Client: The target is the HicB-like antitoxin of toxin-antitoxin system domain-containing protein from Hyphomicrobiales.

Target sequence: MPHYIALIHKDPDSCYGVSFPDIPGVITAGDTLDEAMQQASEVLIFAAQDWTNADGSTGFRPPRTIDQLRQDPEFAEDAKDAMIAVIEFSEPAHAAE

Starting minibinder: MSKESYKQFEKEVLKDAERGKKNYGLTSEQALKNFAPAIKLGIKMNPKYEETKEYKKILKLLQ

Predicted starting complex, target first:
């Protein structure tokens, strides 16, 4: 049951923004936290269907654990103003071979 | 998504594009390609998003 760590930011007078440190380009936003969490799950499923990495490989890179991410100085800085969320990833075509 | 959600989305895109270039060596073209699923989801949620200045600005900035 893989999961990806997401950062959820909310500036004053704005909405919730969602990014995935391990999946560059997978971004969404929501008017409420509930909406942002739902869209985070949906965008992950949407992106997984045709994901191509810069090196030509397909599929998401393996997720880092929160402990590994906290050792990354850029993540640690970004997380200061963010909520850290665990987004469960279910393959949309699971059981379909 | 509301107009303010589009603004927040734009902000997150700009920040993430810089990380992709810096940390993953992405070109601007690859960074734009990586945002396609997020943009497609936004359009699916609200088809009028393609008409907004926020959407057009994102496309311009990723070139």
């Amino acid at each position: 049951m893989p999961h990806y760590i997401a950062l959820i930011h909310k500036d004053p007078d704005s909405c919730y923004g969602v990014s995935f440190p391990d999946i560059p380009g997978v971004i969404t936003a929501g008017d409420t936290l509930d909406e942002a969490m739902q869209q985070a799950s949906e965008v992950l499923i949407f992106a997984a269907q045709d994901w191509t990495n810069a090196d030509g490989s397909t599929g998401f890179r393996p997720p880092r654990t929160i402990d590994q991410l906290r050792q990354d100085p850029e993540f640690a800085e970004d997380a200061k103003d963010a909520m850290i969320a665990v987004i469960e990833f279910s393959e949309p075509a699971h059981a379909a071979e | 998504m509301s107009k303010e959600s589009y603004k927040q989305f734009e902000k997150e895109v700009l920040k993430d594009a810089e990380r992709g270039k810096k940390n993953y060596g992405l070109t601007s073209e690859q960074a734009l390609k990586n945002f396609a699923p997020a943009i497609k989801l936004g359009i699916k949620m609200n088809p009028k998003y393609e008409e907004t200045k926020e959407y057009k600005k994102i496309l311009k900035l990723l070139q």

Consultant: All structures and binding effects here are computed, not measured.

Client: The first step gives the binder tryptophan in place of Glu4, glutamate in place of Lys11 and methionine in place of Asp16. What happens?

Consultant: Glu4 grazes the target, Lys11 forms a salt bridge with target Asp11, and Asp16 hydrogen-bonds to the target's Gly25 backbone. Computed binding goes down sharply, leaving no reliable pose. Glutamate may repel Asp11, and methionine cannot replace aspartate's hydrogen bond.

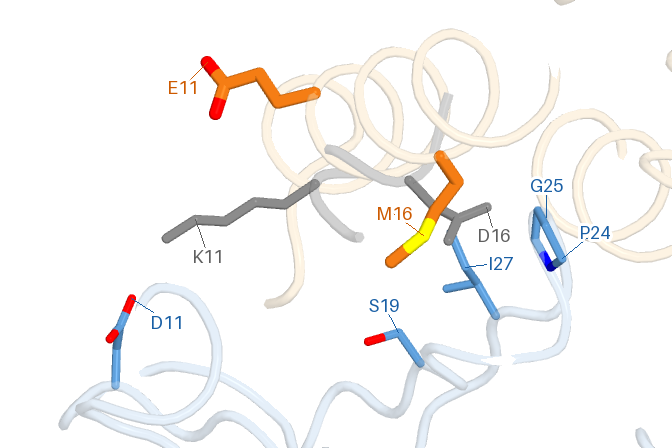
Methionine in place of Asp16 and glutamate in place of Lys11 (old side chains gray, new orange) near target Asp11, Gly25 and Ile27 (blue). These views use one predicted model apiece and draw its polar contacts as dashes; the text goes by what most predictions agree on, which may be fewer bonds.

Client: What about leucine in place of Asn23, methionine in place of Gln30 and serine in place of Asn34?

Consultant: Asn23 hydrogen-bonds to target Glu74, Gln30 rests on target Ala54, and Asn34 bonds to the target's Pro24 backbone while touching Trp51. The variant ranks worse. Positions 23 and 30 lose steady contact, and Ser34 only brushes Ala54. The binder shifts, gaining some hydrogen bonds but losing its Arg19 salt bridges, so the replaced polar groups probably help position it.

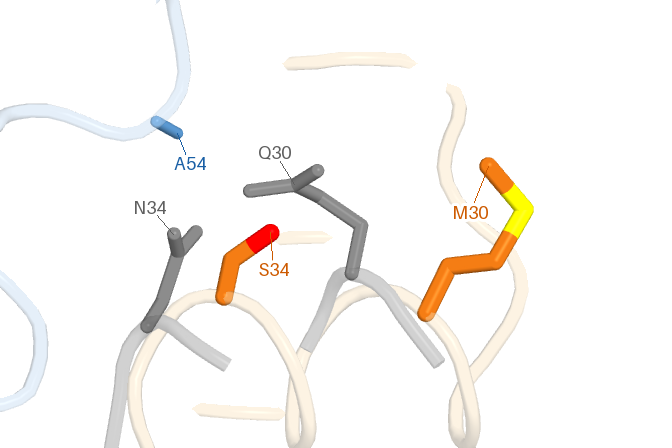
Serine in place of Asn34 and methionine in place of Gln30 near target Ala54, with the old binder overlaid on the new pose.

Client: And lysine in place of Arg19, tyrosine in place of Lys40 and alanine in place of Met45?

Consultant: Arg19 forms salt bridges with target Glu74 and Asp78, Lys40 lies against target Phe46, and Met45 makes little contact. Predicted binding is greatly reduced, and the placement is uncertain. Lysine keeps the charge but may span two acids less well than arginine's broad tip.

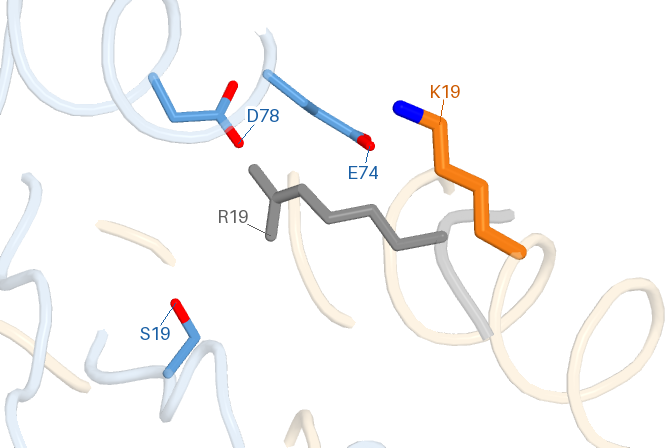
Lysine in place of Arg19, overlaid on the earlier pose near target Glu74 and Asp78.

Client: How about asparagine in place of Met1, lysine in place of Ser5 and phenylalanine in place of Asn34?

Consultant: Met1 skims the surface, Ser5 hydrogen-bonds to target Asp31, and Asn34 to the target's Pro24 backbone. This ranks far worse, with no dependable pose. Removing small hydrogen-bonding groups at two separate sites could explain it.

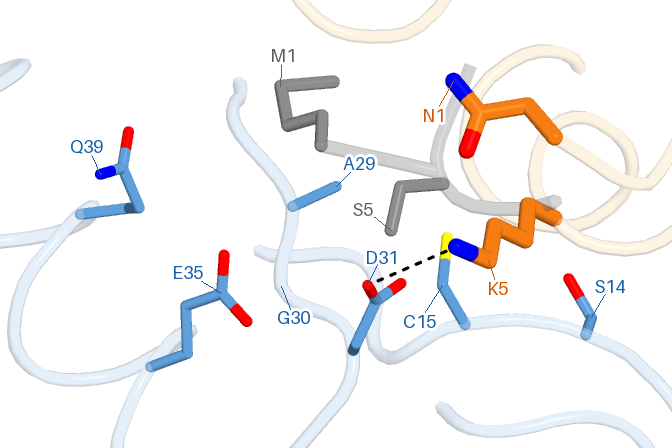
Lysine in place of Ser5 and asparagine in place of Met1 near target Cys15 and Asp31.

Client: Suppose we put isoleucine in place of Tyr24, leucine in place of Asn34 and threonine in place of Phe35?

Consultant: Tyr24 and Asn34 bond to the target backbone at Pro21 and Pro24, while Phe35 covers target Gly25 and Ile27. The step is predicted to impair binding severely. No clear pose emerges, perhaps because one target loop loses two hydrogen bonds and an aromatic cover together.

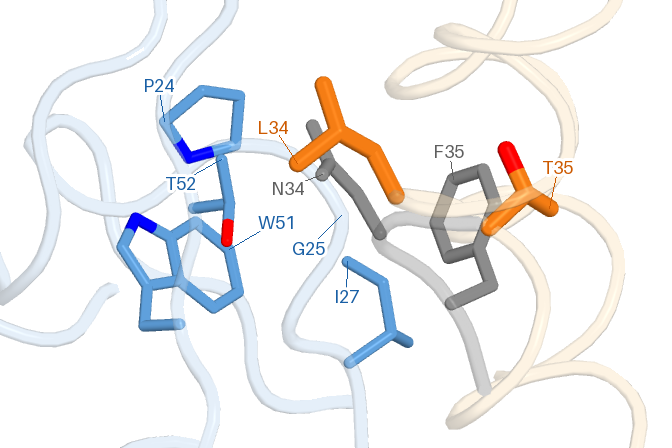
Leucine in place of Asn34 and threonine in place of Phe35 near target Pro24, Ile27 and Trp51.

Client: What of phenylalanine in place of Glu12, methionine in place of Pro37 and phenylalanine in place of Lys40?

Consultant: Glu12 lies against target Gly17 and Ile27, and the other two meet target Phe46. Computed binding falls steeply, and the new contacts are unresolved. A ring at position 12 may be too bulky against the target's strands.

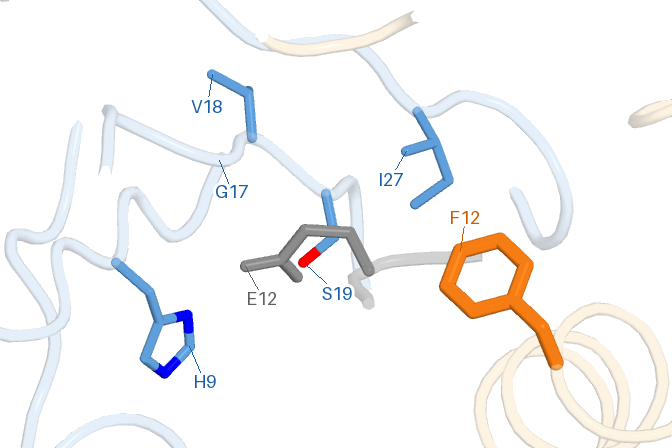
Phenylalanine in place of Glu12, overlaid on the earlier pose near target Gly17 and Ile27.

Client: And aspartate in place of Glu4, lysine in place of Arg19 and isoleucine in place of Leu26?

Consultant: Glu4 is peripheral, Arg19 pairs with target Glu74 and Asp78, and Leu26 touches target Pro24. Though conservative, these changes rank far worse and give no trustworthy pose. Lysine at 19 is again a suspect, but it is not tested alone.

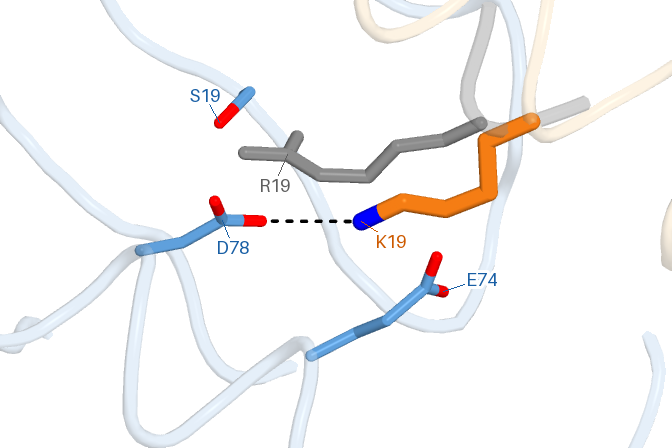
Lysine in place of Arg19 near target Ser19, Glu74 and Asp78.

Client: What follows from phenylalanine in place of Met1, asparagine in place of Ser2 and leucine in place of Asn34?

Consultant: Met1 hardly engages, Ser2 hydrogen-bonds to target Asp31, and Asn34 to the target's Pro24 backbone. Predicted binding is much reduced, without a settled pose. Leucine's side chain cannot hydrogen-bond, which plausibly contributes.

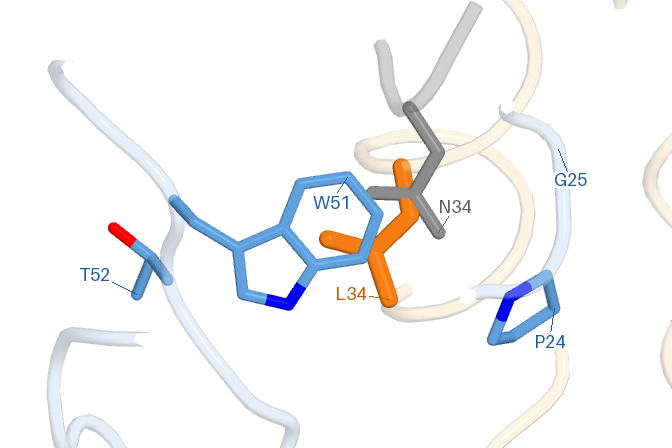
Leucine in place of Asn34 near target Pro24 and Trp51.

Client: Next, phenylalanine in place of Ser5, methionine in place of Pro37 and tyrosine in place of Ala38?

Consultant: Ser5 bonds to target Asp31, Pro37 meets target Phe46 and Ala47, and Ala38 sits on target Ile27. Computed binding drops a long way, and no placement is convincing. These small residues probably occupy spaces too tight for larger ones.

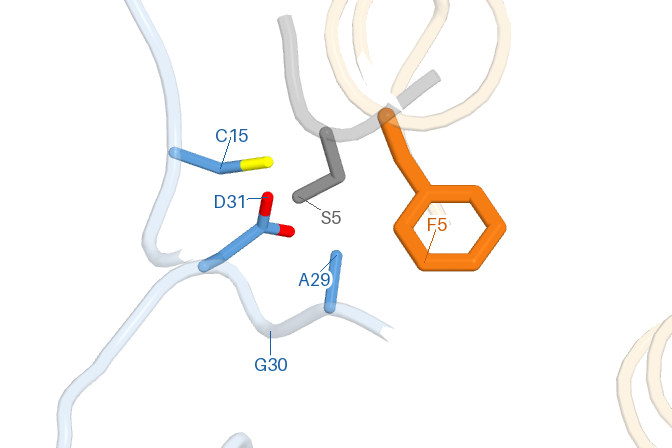
Phenylalanine in place of Ser5 near target Cys15 and Asp31.

Client: How do histidine in place of Gln8, tyrosine in place of Asn34 and leucine in place of Phe35 fare?

Consultant: Gln8 hydrogen-bonds to target Ser14, while Asn34 and Phe35 hold the target loop from Pro24 to Ile27. The design ranks far worse, with its pose in doubt. The new rings may fit the polar sites poorly, and leucine may cover less of Ile27.

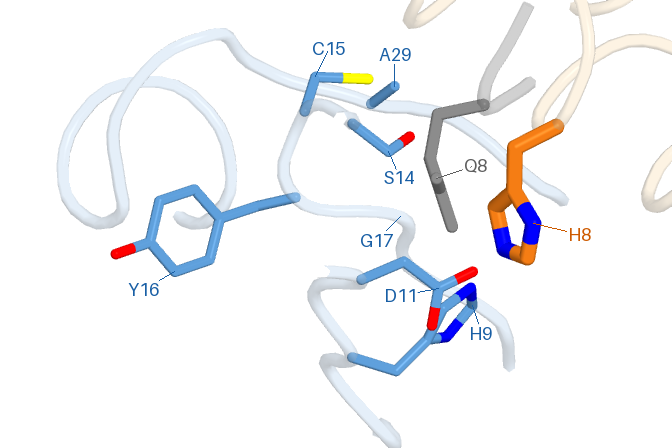
Histidine in place of Gln8 near target His9, Ser14 and Cys15.

Client: What about phenylalanine in place of Gln8, tyrosine in place of Pro37 and tryptophan in place of Leu41?

Consultant: Gln8 bonds to target Ser14, Pro37 touches target Phe46, and Leu41 rests on target Glu42 and Val43. This is predicted to impair binding heavily. Without a reliable pose, crowding by three aromatic rings is only a guess.

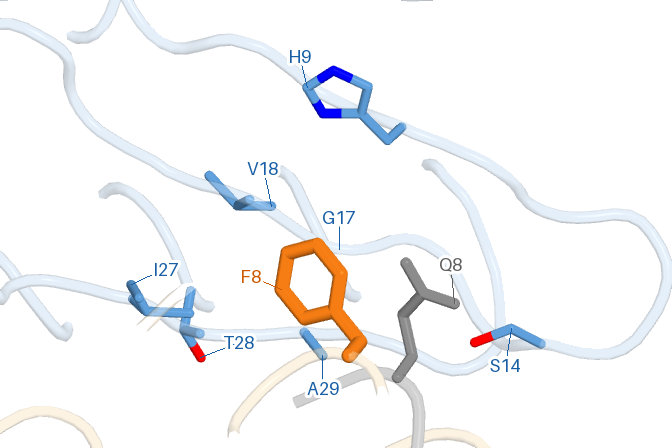
Phenylalanine in place of Gln8 near target His9, Ser14 and Gly17.

Client: And glutamate in place of Gln8, lysine in place of Tyr24 and phenylalanine in place of Pro37?

Consultant: Their target partners include Ser14, the Pro21 backbone and Phe46, respectively. Predicted binding is far lower, and the complex is poorly defined. Losing tyrosine's packing or proline's compact shape may be responsible.

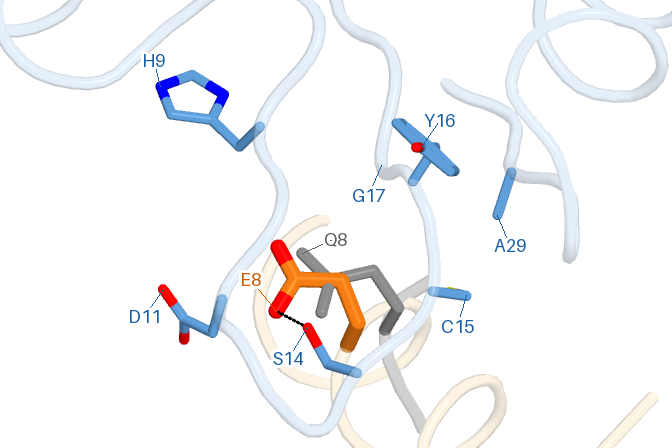
Glutamate in place of Gln8 near target Asp11 and Ser14.

Client: What happens with glutamate in place of Gln8, threonine in place of Glu12 and arginine in place of Asn34?

Consultant: Gln8 bonds to target Ser14, Glu12 lies on target Gly17 and Ile27, and Asn34 bonds to the target's Pro24 backbone. Predicted binding is improved, and this becomes the current lead. Arg34 bonds to the target backbone at both Pro24 and Thr52 and lies against Trp51, while Thr12 fits against target Ser19 and Ile27. Arginine's reach and hydrogen-bond donors may supply what serine, leucine and the aromatics could not. Glu8 sits near the like-charged target Asp11, so it may simply be tolerated.

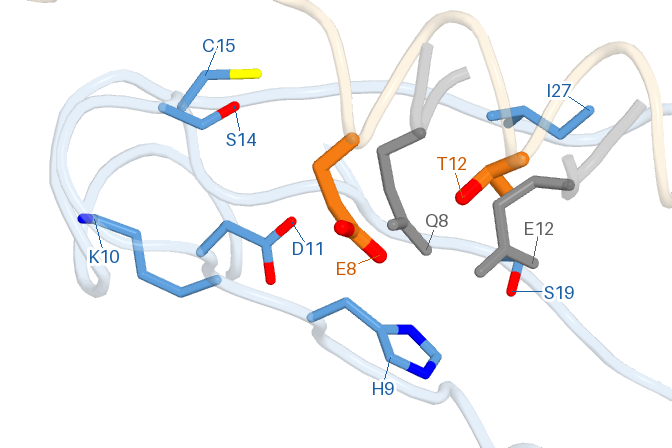
Glutamate in place of Gln8 and threonine in place of Glu12 near target Asp11, Ser19 and Ile27, with the old binder overlaid on the new pose.

Client: From there, what about glutamine in place of Glu8, valine in place of Gly20 and leucine in place of Gln30?

Consultant: Glu8 touches target His9, Asp11 and Ser14, Gly20 scarcely reaches target Pro24, and Gln30 now bonds to the target's Ala54 backbone. Computed binding goes up, so all three changes join the current lead. Gln8 bonds to the target backbone at Lys10 and Asp11, and Val20 nestles against Pro24. Relieved repulsion and added packing probably outweigh the bond lost at position 30.

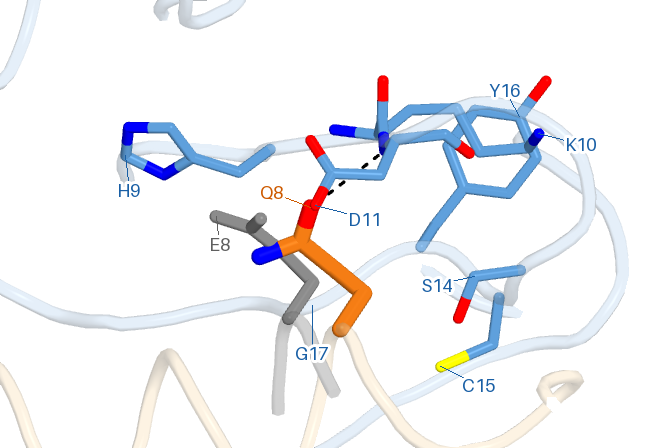
Glutamine in place of Glu8 near target His9, Lys10 and Asp11.

Client: And tryptophan in place of Gln8, serine in place of Thr12 and phenylalanine in place of Asp16?

Consultant: Gln8 makes those backbone bonds, Thr12 touches target Ile27, and Asp16 bonds to the target's Gly25 backbone. The step ranks far worse than the current lead and yields no credible pose. Large rings likely disrupt both polar anchors.

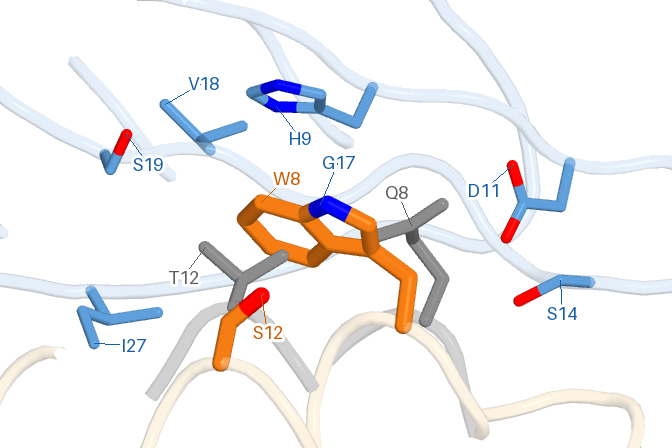
Tryptophan in place of Gln8 and serine in place of Thr12 near target His9, Asp11 and Ile27.

Client: How about glutamate in place of Gln8, methionine in place of Thr12 and leucine in place of Tyr24?

Consultant: Gln8 bonds to target Lys10 and Asp11, Thr12 meets target Ile27, and Tyr24 lies on target Pro24 and Arg61. Predicted binding is reduced. Glu8 loses those two bonds and puts like charge beside Asp11, Met12 moves onto target Gly17 through Ser19, and Leu24 keeps only Pro24. The binder's Arg19 also trades two bonds to the target backbone for a salt bridge. The lost hydrogen bonds may matter most.

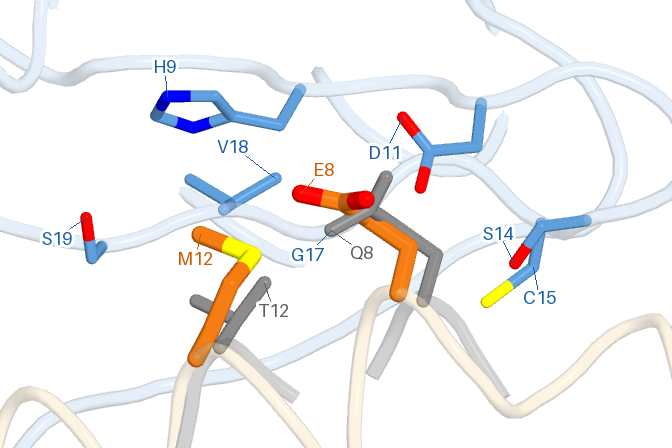
Glutamate in place of Gln8 and methionine in place of Thr12 near target Asp11, Gly17 and Ser19.

Client: What of arginine in place of Ser5, glutamate in place of Lys22 and alanine in place of Met45?

Consultant: Ser5's backbone bonds to target Ser14 and Cys15, Lys22 pairs with target Glu74, and Met45 grazes target Ala29. Computed binding goes down sharply. Arg5 keeps the backbone bonds and adds a salt bridge to target Asp31, but positions 22 and 45 disengage, and Ala38 leaves target Ile27. Reversing the charge near Glu74 may hurt, though the contacts do not fully explain so large a drop.

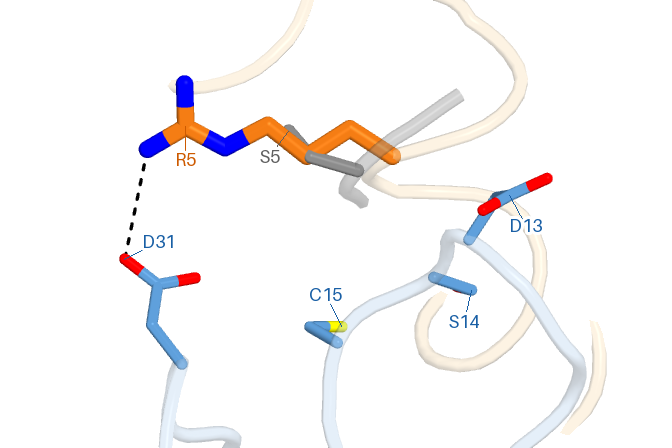
Arginine in place of Ser5 near target Ser14, Cys15 and Asp31.

Client: And lysine in place of Glu4, glutamate in place of Asp16 and leucine in place of Ala31?

Consultant: Glu4's backbone bonds to target Ser14, Asp16 engages target Gly25 and Ile27, and Ala31 has no steady contact. This ranks better and becomes the current lead. Lys4 rests against target Asp31, Glu16 keeps the Gly25 backbone bond while adding packing there, and Leu31 still makes no lasting contact. A better charge match and a longer acid may both help.

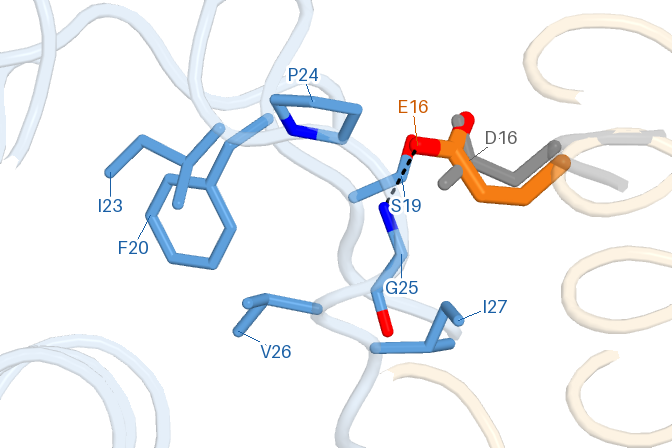
Glutamate in place of Asp16 near target Gly25 and Ile27.

Client: Which design is best overall?

Consultant: That one, which ranks far better than the start. It carries Lys4, Thr12, Glu16, Val20, Leu30, Leu31 and Arg34, with Gln8 restored.

Final sequence: MSKKSYKQFEKTVLKEAERVKKNYGLTSELLLKRFAPAIKLGIKMNPKYEETKEYKKILKLLQ

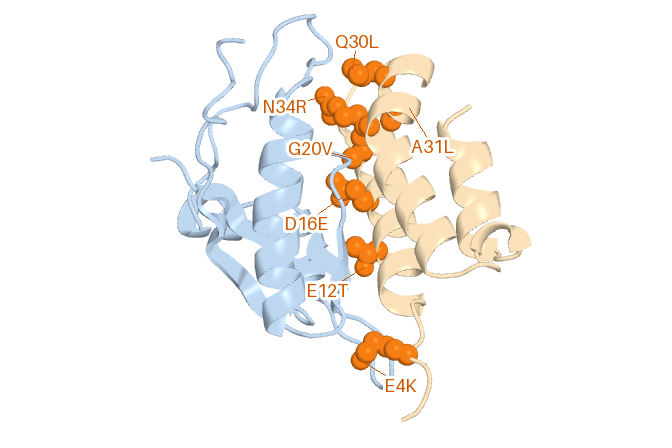
The final complex, with the target pale blue, the binder pale orange and side chains that differ from the start as orange spheres.

Client: So what does this target want from a binder?

Consultant: The changes come in threes, so individual preferences are inferred. The predictions favor side chains that hydrogen-bond to the backbone of the target's loops: glutamine at binder position 8, an acid at 16, and arginine at 19 and 34. They also favor close packing, with binder Phe9, Thr12, Val13, Phe35 and Ala38 around target Ile27, and binder Val20 and Tyr24 on target Pro24. Lysines at 11, 15 and 22 complement the target's Asp11, Asp78 and Glu74.

The predictions argue against rings at binder positions 8 and 12, hydrophobic replacements at 16 and 34, bulk at 5 and 37, lysine at 19, and acids at 11 and 22. Added hydrophobic surface seems a poor trade wherever it costs a polar anchor.